Scientist: What is the phenylalanine on a strand at the middle of this site? The target is a DUF4174 domain-containing protein from Winogradskyella, possibly just one domain of it, and the binder is a nanobody, both numbered sequentially.

Target: MKYVVLTLLFSSCLFAQDTNAHLWKERVIIISGNEAARDTIDAQFHRFESQLKELRDRKLVIYRCINKFCVYYDSKSKPKMFNREETSENFSISLFGLDGGKKFSSTEVIESNVIFNLVDSMPMRRQELRNKQN

Starting nanobody: QVQLVESGGGLVQPGGSLRLSCAASGFNFEILPMGWYRQAPGKQRELVARFANDDLTEYADSVKGRFTISGDNAKNTVYLQMNSLKPEDTAVYYCNALAVLRGRPFGADYYWGQGTQVTVSS

Co-folded model of the target and the binder:
Amino acid sequence: MKYVVLTLLFSSCLFAQDTNAHLWKERVIIISGNEAARDTIDAQFHRFESQLKELRDRKLVIYRCINKFCVYYDSKSKPKMFNREETSENFSISLFGLDGGKKFSSTEVIESNVIFNLVDSMPMRRQELRNKQN
Amino acid sequence: QVQLVESGGGLVQPGGSLRLSCAASGFNFEILPMGWYRQAPGKQRELVARFANDDLTEYADSVKGRFTISGDNAKNTVYLQMNSLKPEDTAVYYCNALAVLRGRPFGADYYWGQGTQVTVSS
């Protein structure tokens, strides 16, 4: 219930179009904030910039949003722009699992390993790793 | 790499108009949103307007109805039409663009022009 209400209220215009496309395909990182948070958003994004292999291996994609402008990165194709509702909220980073549920959020910049370790603890991730053995 | 060149600044009287232009050039990049920021003496740089396409623009509240951003994505160029100029619009106006590197995994950075002075004075 909480997941459904949050998804509909908080991100329905932006995330309904793009996060539904990710269900059971990719895990989603959303790095977002208002214009005042731009440098913090950039700092967080750059913590993932050198982690392409780790992102791909965990099926992670990234949305980078400053106010109503969002850019989507899947590390395979060129980034795409789209819009969302403008926000007065400052910086946040969130992780959504394969089921579309929010698994993590922070209002402070985190190291990329925080996300990777959390993903590695998930049942679907453990199944992925078992499927790669031998 | 990516170079942003602004033009069109100058001195105008209150109520006047100016049109700023910014062209991005470079090698192996794609430009996503472009925009204009301004910085008055002693103040922080602030967003004025941002353009991605005709349906996706953003304006600071202080310029809505007076300034219009537009662009030509084929030319990597953005324009700022500034009407009904006021003394408080006096600032250096900076072009800004998010550029995505072709051939580099997961690369995107903001680039800035040198700025063009706009002065509104009677």

Colleague: That is the target's F69, which lies with M81 against the nanobody's CDR1 and CDR2, while CDR3 reaches the target's helices. All structures and binding effects here are computed predictions, not laboratory measurements.

Scientist: What does F to D at position 106, in CDR3, do?

Colleague: The modelled interaction gets weaker. The ring lies against the target's F45, E49, L52, L55 and Y73, whereas the variant has no reliable placement. A charge probably suits this largely oily patch poorly.

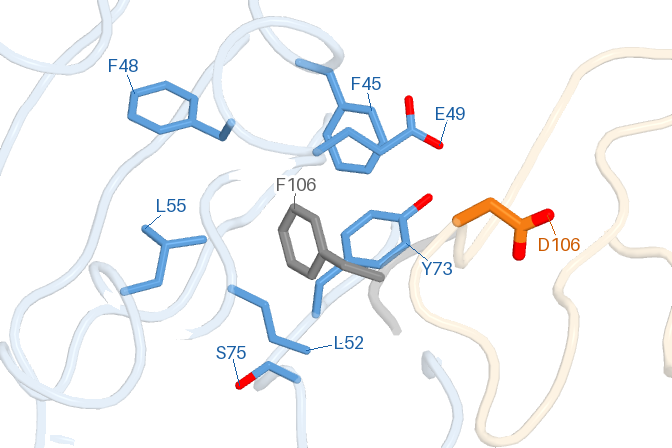
F to D at 106, overlaid on the earlier pose near target F45, L52 and Y73, with the old side chain gray, the new orange and target residues blue. Throughout, dashed lines are the polar contacts of just the one model drawn; some don't hold up in repeat predictions, and the text doesn't count them.

Scientist: And P to A at position 33, in CDR1, with F to L at 106?

Colleague: That makes the modelled interaction much stronger, giving the best design so far. A33 keeps the target's M81 but loses F69, and L106 retains only E49 and Y73. Elsewhere, the binder's E58 gains a salt bridge to target K68, while its R50 loses one to E35. These contacts don't readily explain the gain, and neither substitution can take sole credit.

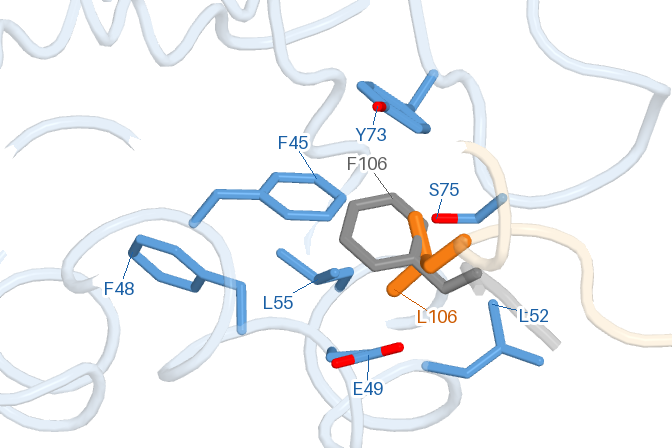
F to L at 106, near target F45, E49 and Y73.

Scientist: Building on that, what about Y to Q at position 110, in CDR3?

Colleague: The modelled interaction weakens. Tyrosine rests against the target's R64 and I66; glutamine instead hydrogen-bonds to R38, and the nanobody shifts. One bond may not repay the lost packing.

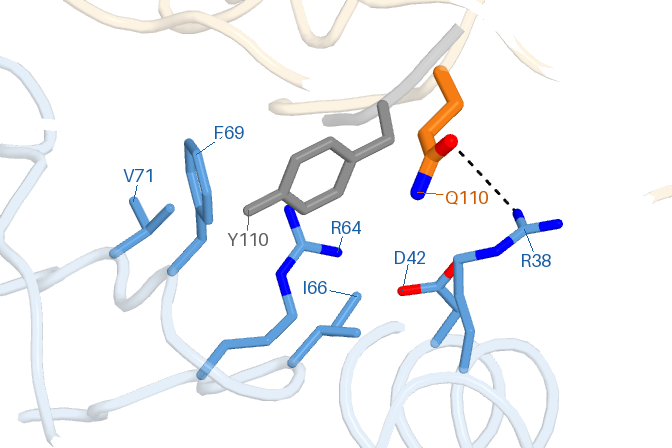
Y to Q at 110, near target R38, R64 and I66.

Scientist: Suppose we pair L to D at 106 with Y to L at 110?

Colleague: The modelled interaction becomes much weaker. D106 trades the target's E49 and Y73 for L52, while L110 leaves R64 and I66 and only grazes R38 and D42. The pose moves too, and either substitution could be responsible.

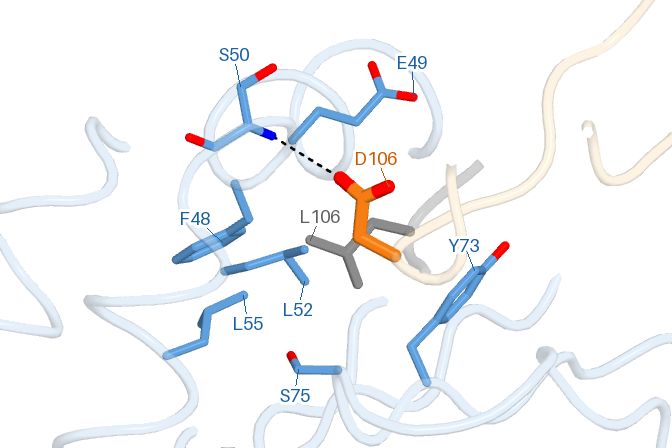
L to D at 106, near target E49, L52 and Y73.

Scientist: How does D to E at position 109, also in CDR3, fare?

Colleague: It weakens the modelled interaction. Both acids hydrogen-bond to the target's H46, but glutamate loses the salt bridge to R64 and approaches E49, which probably repels it.

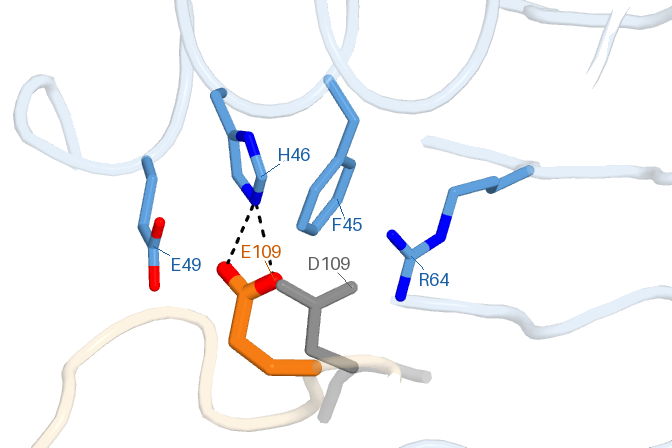
D to E at 109, near target H46, E49 and R64.

Scientist: What about A to M at 33 with Y to R at 110?

Colleague: The modelled interaction gets stronger, and this becomes the best design so far. M33 reaches the target's F69 as well as M81. R110 gives up tyrosine's packing on R64 and I66, lies along R38 and forms a salt bridge with D42, despite the positive charges nearby. The pose also shifts, so the credit can't be divided.

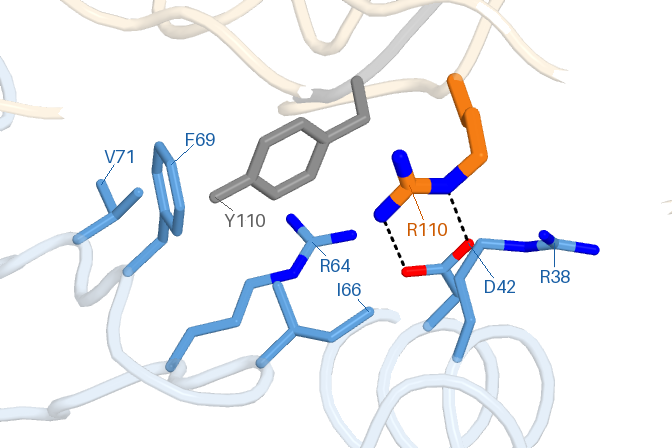
Y to R at 110, near target R38, D42 and R64.

Scientist: From there, what of L to Y at position 98, in CDR3, with R to K at 110?

Colleague: Together they leave the modelled interaction far weaker. Y98 keeps leucine's contact with target R64 and adds a hydrogen bond to D42. K110 pairs with D39 and D42 but stops lying along R38. The binder's A108 also loses its backbone hydrogen bond to R64, so the extra polar contacts may come at the cost of fit.

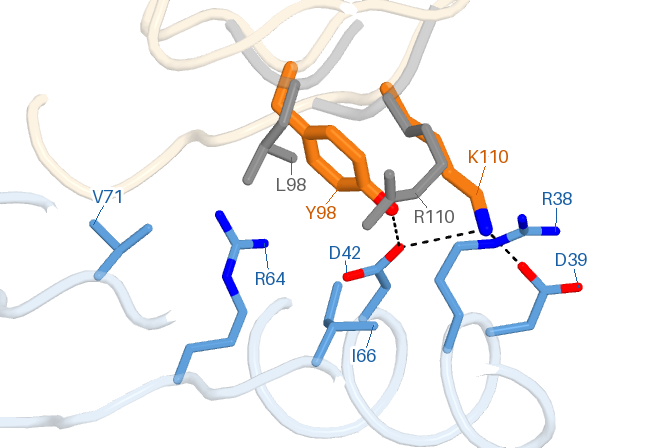
R to K at 110 and L to Y at 98, near target R38, D42 and R64.

Scientist: And F to W at position 51, in CDR2?

Colleague: The modelled interaction hardly changes, so F stays. Either ring only brushes the target's F69, and the extra bulk adds little.

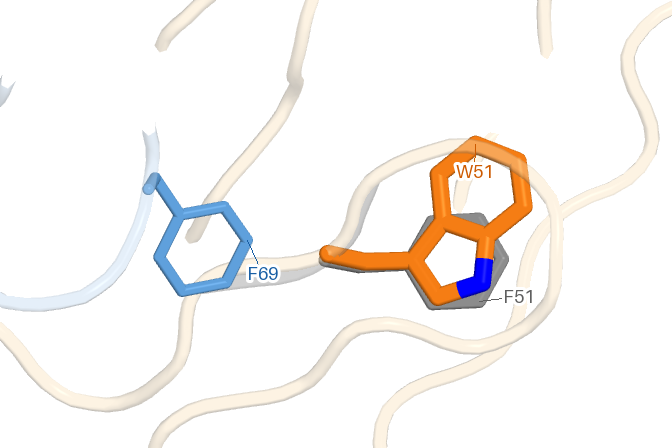
F to W at 51, near target F69.

Scientist: Still in CDR2, what about L to I at position 56 with E to S at 58?

Colleague: A much weaker modelled interaction results. L56 normally touches the target's K68, F69 and N83, while E58 hydrogen-bonds to N67 and lies against F69. The variant has no dependable pose, so its contacts can't show which substitution hurts.

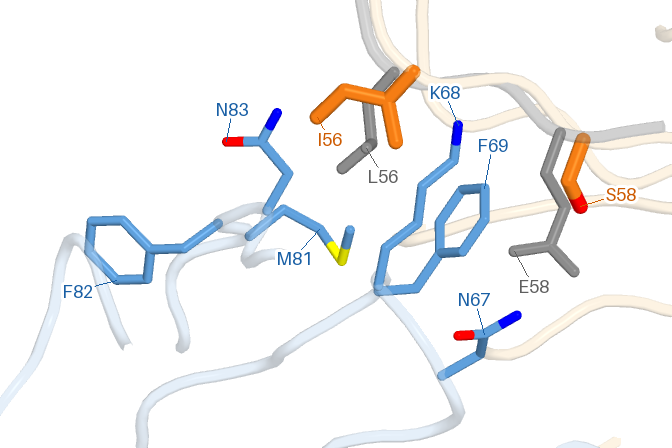
L to I at 56 and E to S at 58, near target N67, K68 and F69.

Scientist: What happens with L to V at 106 and D to V at 109?

Colleague: The modelled interaction weakens sharply. V106 keeps the target's L52 and gains S75 but loses E49 and Y73. V109 removes a charge near E49 yet scarcely reaches that residue. Valine may be too short at one or both positions.

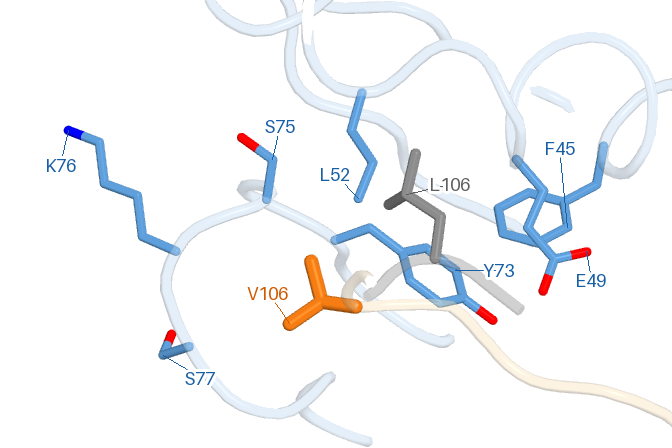
L to V at 106, near target L52, Y73 and S75.

Scientist: And M to V at 33?

Colleague: The modelled interaction stays about level, and M is kept. Valine still touches the target's F69 and M81, so either hydrophobic side chain seems adequate.

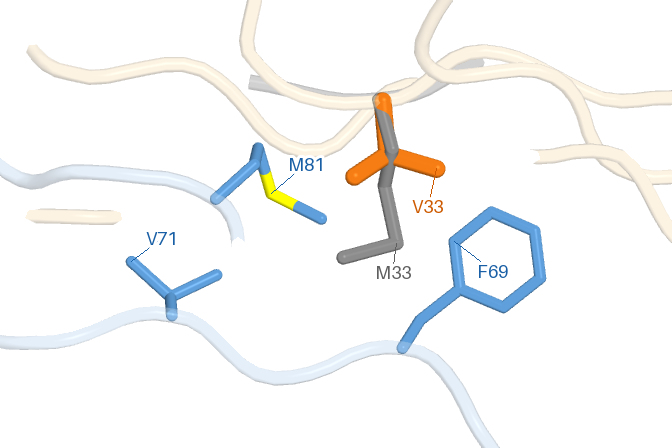
M to V at 33, near target F69 and M81.

Scientist: What does F to E at 51 do?

Colleague: It makes the modelled interaction far weaker. Only a glancing contact with target F69 goes directly, but the binder's M33, R50 and L56 each lose a contact too. Perhaps an aromatic ring here supports the nanobody's own structure, holding those residues in place.

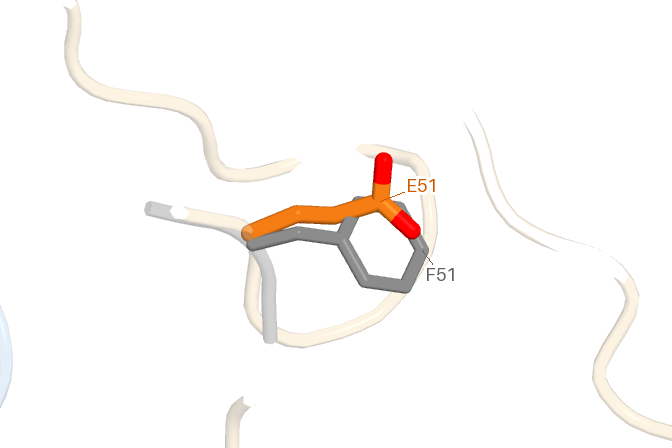
F to E at 51, with no target residue close enough to draw.

Scientist: How about L to V at 106 with R to D at 110?

Colleague: Here the modelled interaction is much weaker. V106 again exchanges the target's E49 and Y73 for S75. D110 forms salt bridges with R38 and R64, but now sits near the like-charged D42. Repulsion, lost packing or both could outweigh the new bridges.

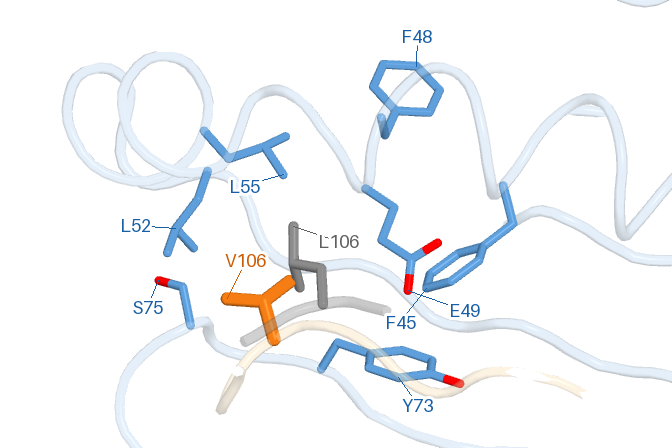
L to V at 106, near target E49, L52 and Y73.

Scientist: And L to V at 56 with R to M at position 104, in CDR3?

Colleague: The modelled interaction gets weaker. V56 keeps the target's F69 and N83 but misses K68. Neither residue at 104 makes a lasting contact, though removing a positive charge could still matter.

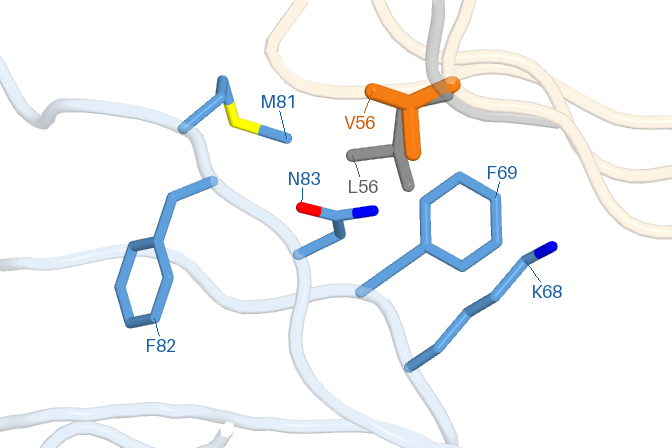
L to V at 56, near target K68, F69 and N83.

Scientist: What about R to G at 104 with D to Y at 109?

Colleague: There is no real change in the modelled interaction, so the pair isn't kept. Y109 replaces an acid near the target's E49 with a ring that lies against H46 and E49 and hydrogen-bonds to E49. Position 104 still has no stable contact, and the binder's L106 loses target L52 and Y73.

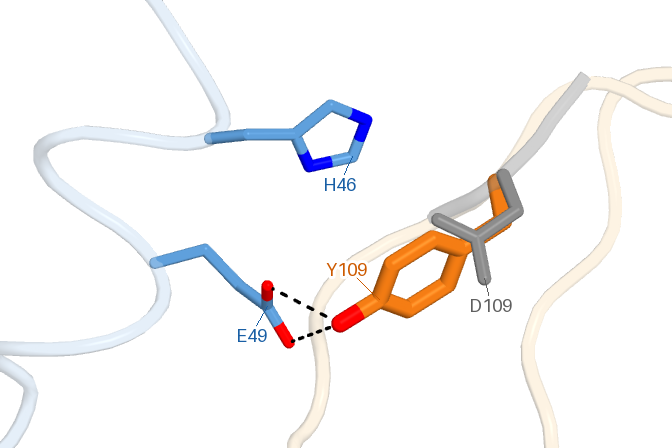
D to Y at 109, near target H46 and E49.

Scientist: And D to Y at 109 alone?

Colleague: The modelled interaction grows stronger, making this the best design so far. Tyrosine makes the same contacts with target H46 and E49, probably turning repulsion into attraction, and the binder's L106 keeps its packing. The comparison suggests that glycine at 104 cancels the benefit, perhaps by loosening the loop or removing arginine's charge.

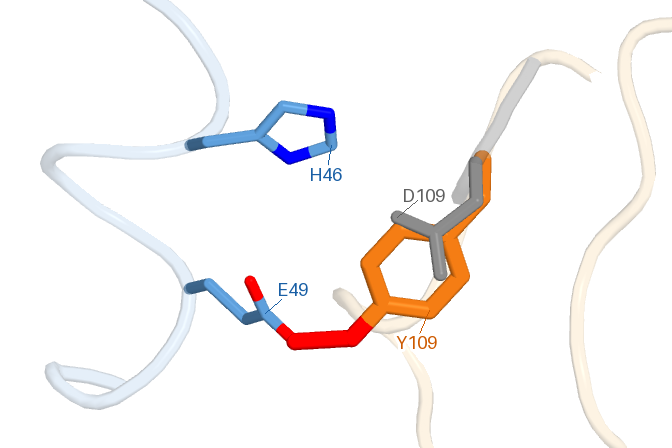
D to Y at 109, beside target H46 and E49.

Scientist: With that in place, what does R to K at position 50, in CDR2, do?

Colleague: It gives a weaker modelled interaction. Lysine keeps the salt bridge to target E35 and the contact with F69, but loses I66. Arginine's broad, flat tip seems to contribute shape as well as charge.

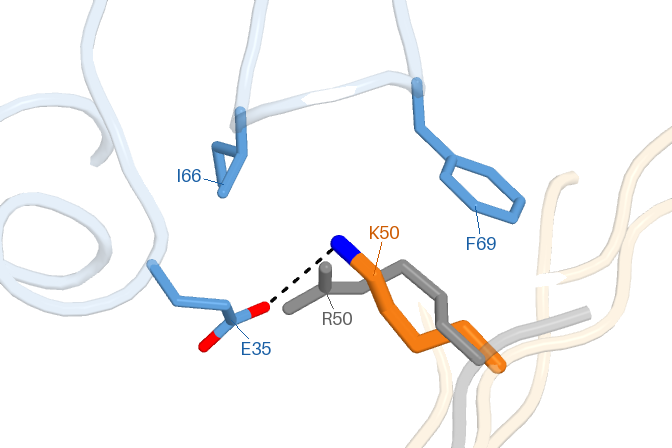
R to K at 50, near target E35, I66 and F69.

Scientist: Which design is best overall?

Colleague: The one with P to M at 33, F to L at 106, D to Y at 109 and Y to R at 110. Its modelled interaction is much stronger than at the start, and its interface is confidently predicted.

Final nanobody: QVQLVESGGGLVQPGGSLRLSCAASGFNFEILMMGWYRQAPGKQRELVARFANDDLTEYADSVKGRFTISGDNAKNTVYLQMNSLKPEDTAVYYCNALAVLRGRPLGAYRYWGQGTQVTVSS

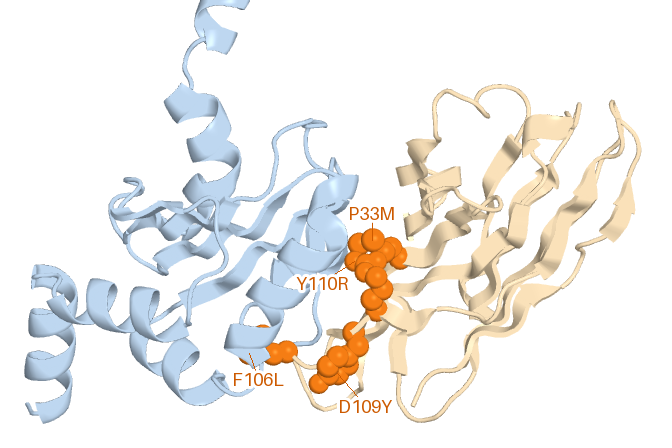
The final complex, with the target pale blue, the binder pale orange and side chains that differ from the start as orange spheres.

Scientist: So what does this target want from a binder?

Colleague: The predictions favor hydrophobic cover for the target's F69 and M81, from methionine or valine at binder position 33 and leucine at 56. Nearby, they favor arginine at 50 pairing with target E35, an aromatic ring at 51, and keeping E58 beside target N67.

In CDR3, they favor leucine at 106 against the target's F45, L52 and Y73, and tyrosine at 109 against H46 and E49. The best design also has R110 pairing with target D42, R104 with E49 and L98 touching R64, though these are never changed alone.

They disfavor acids at 51, 106 and 109, glutamine at 110 and lysine at 50. Valine at 106, valine or isoleucine at 56, and lysine or aspartate at 110 also warrant caution, although each appears only alongside another substitution.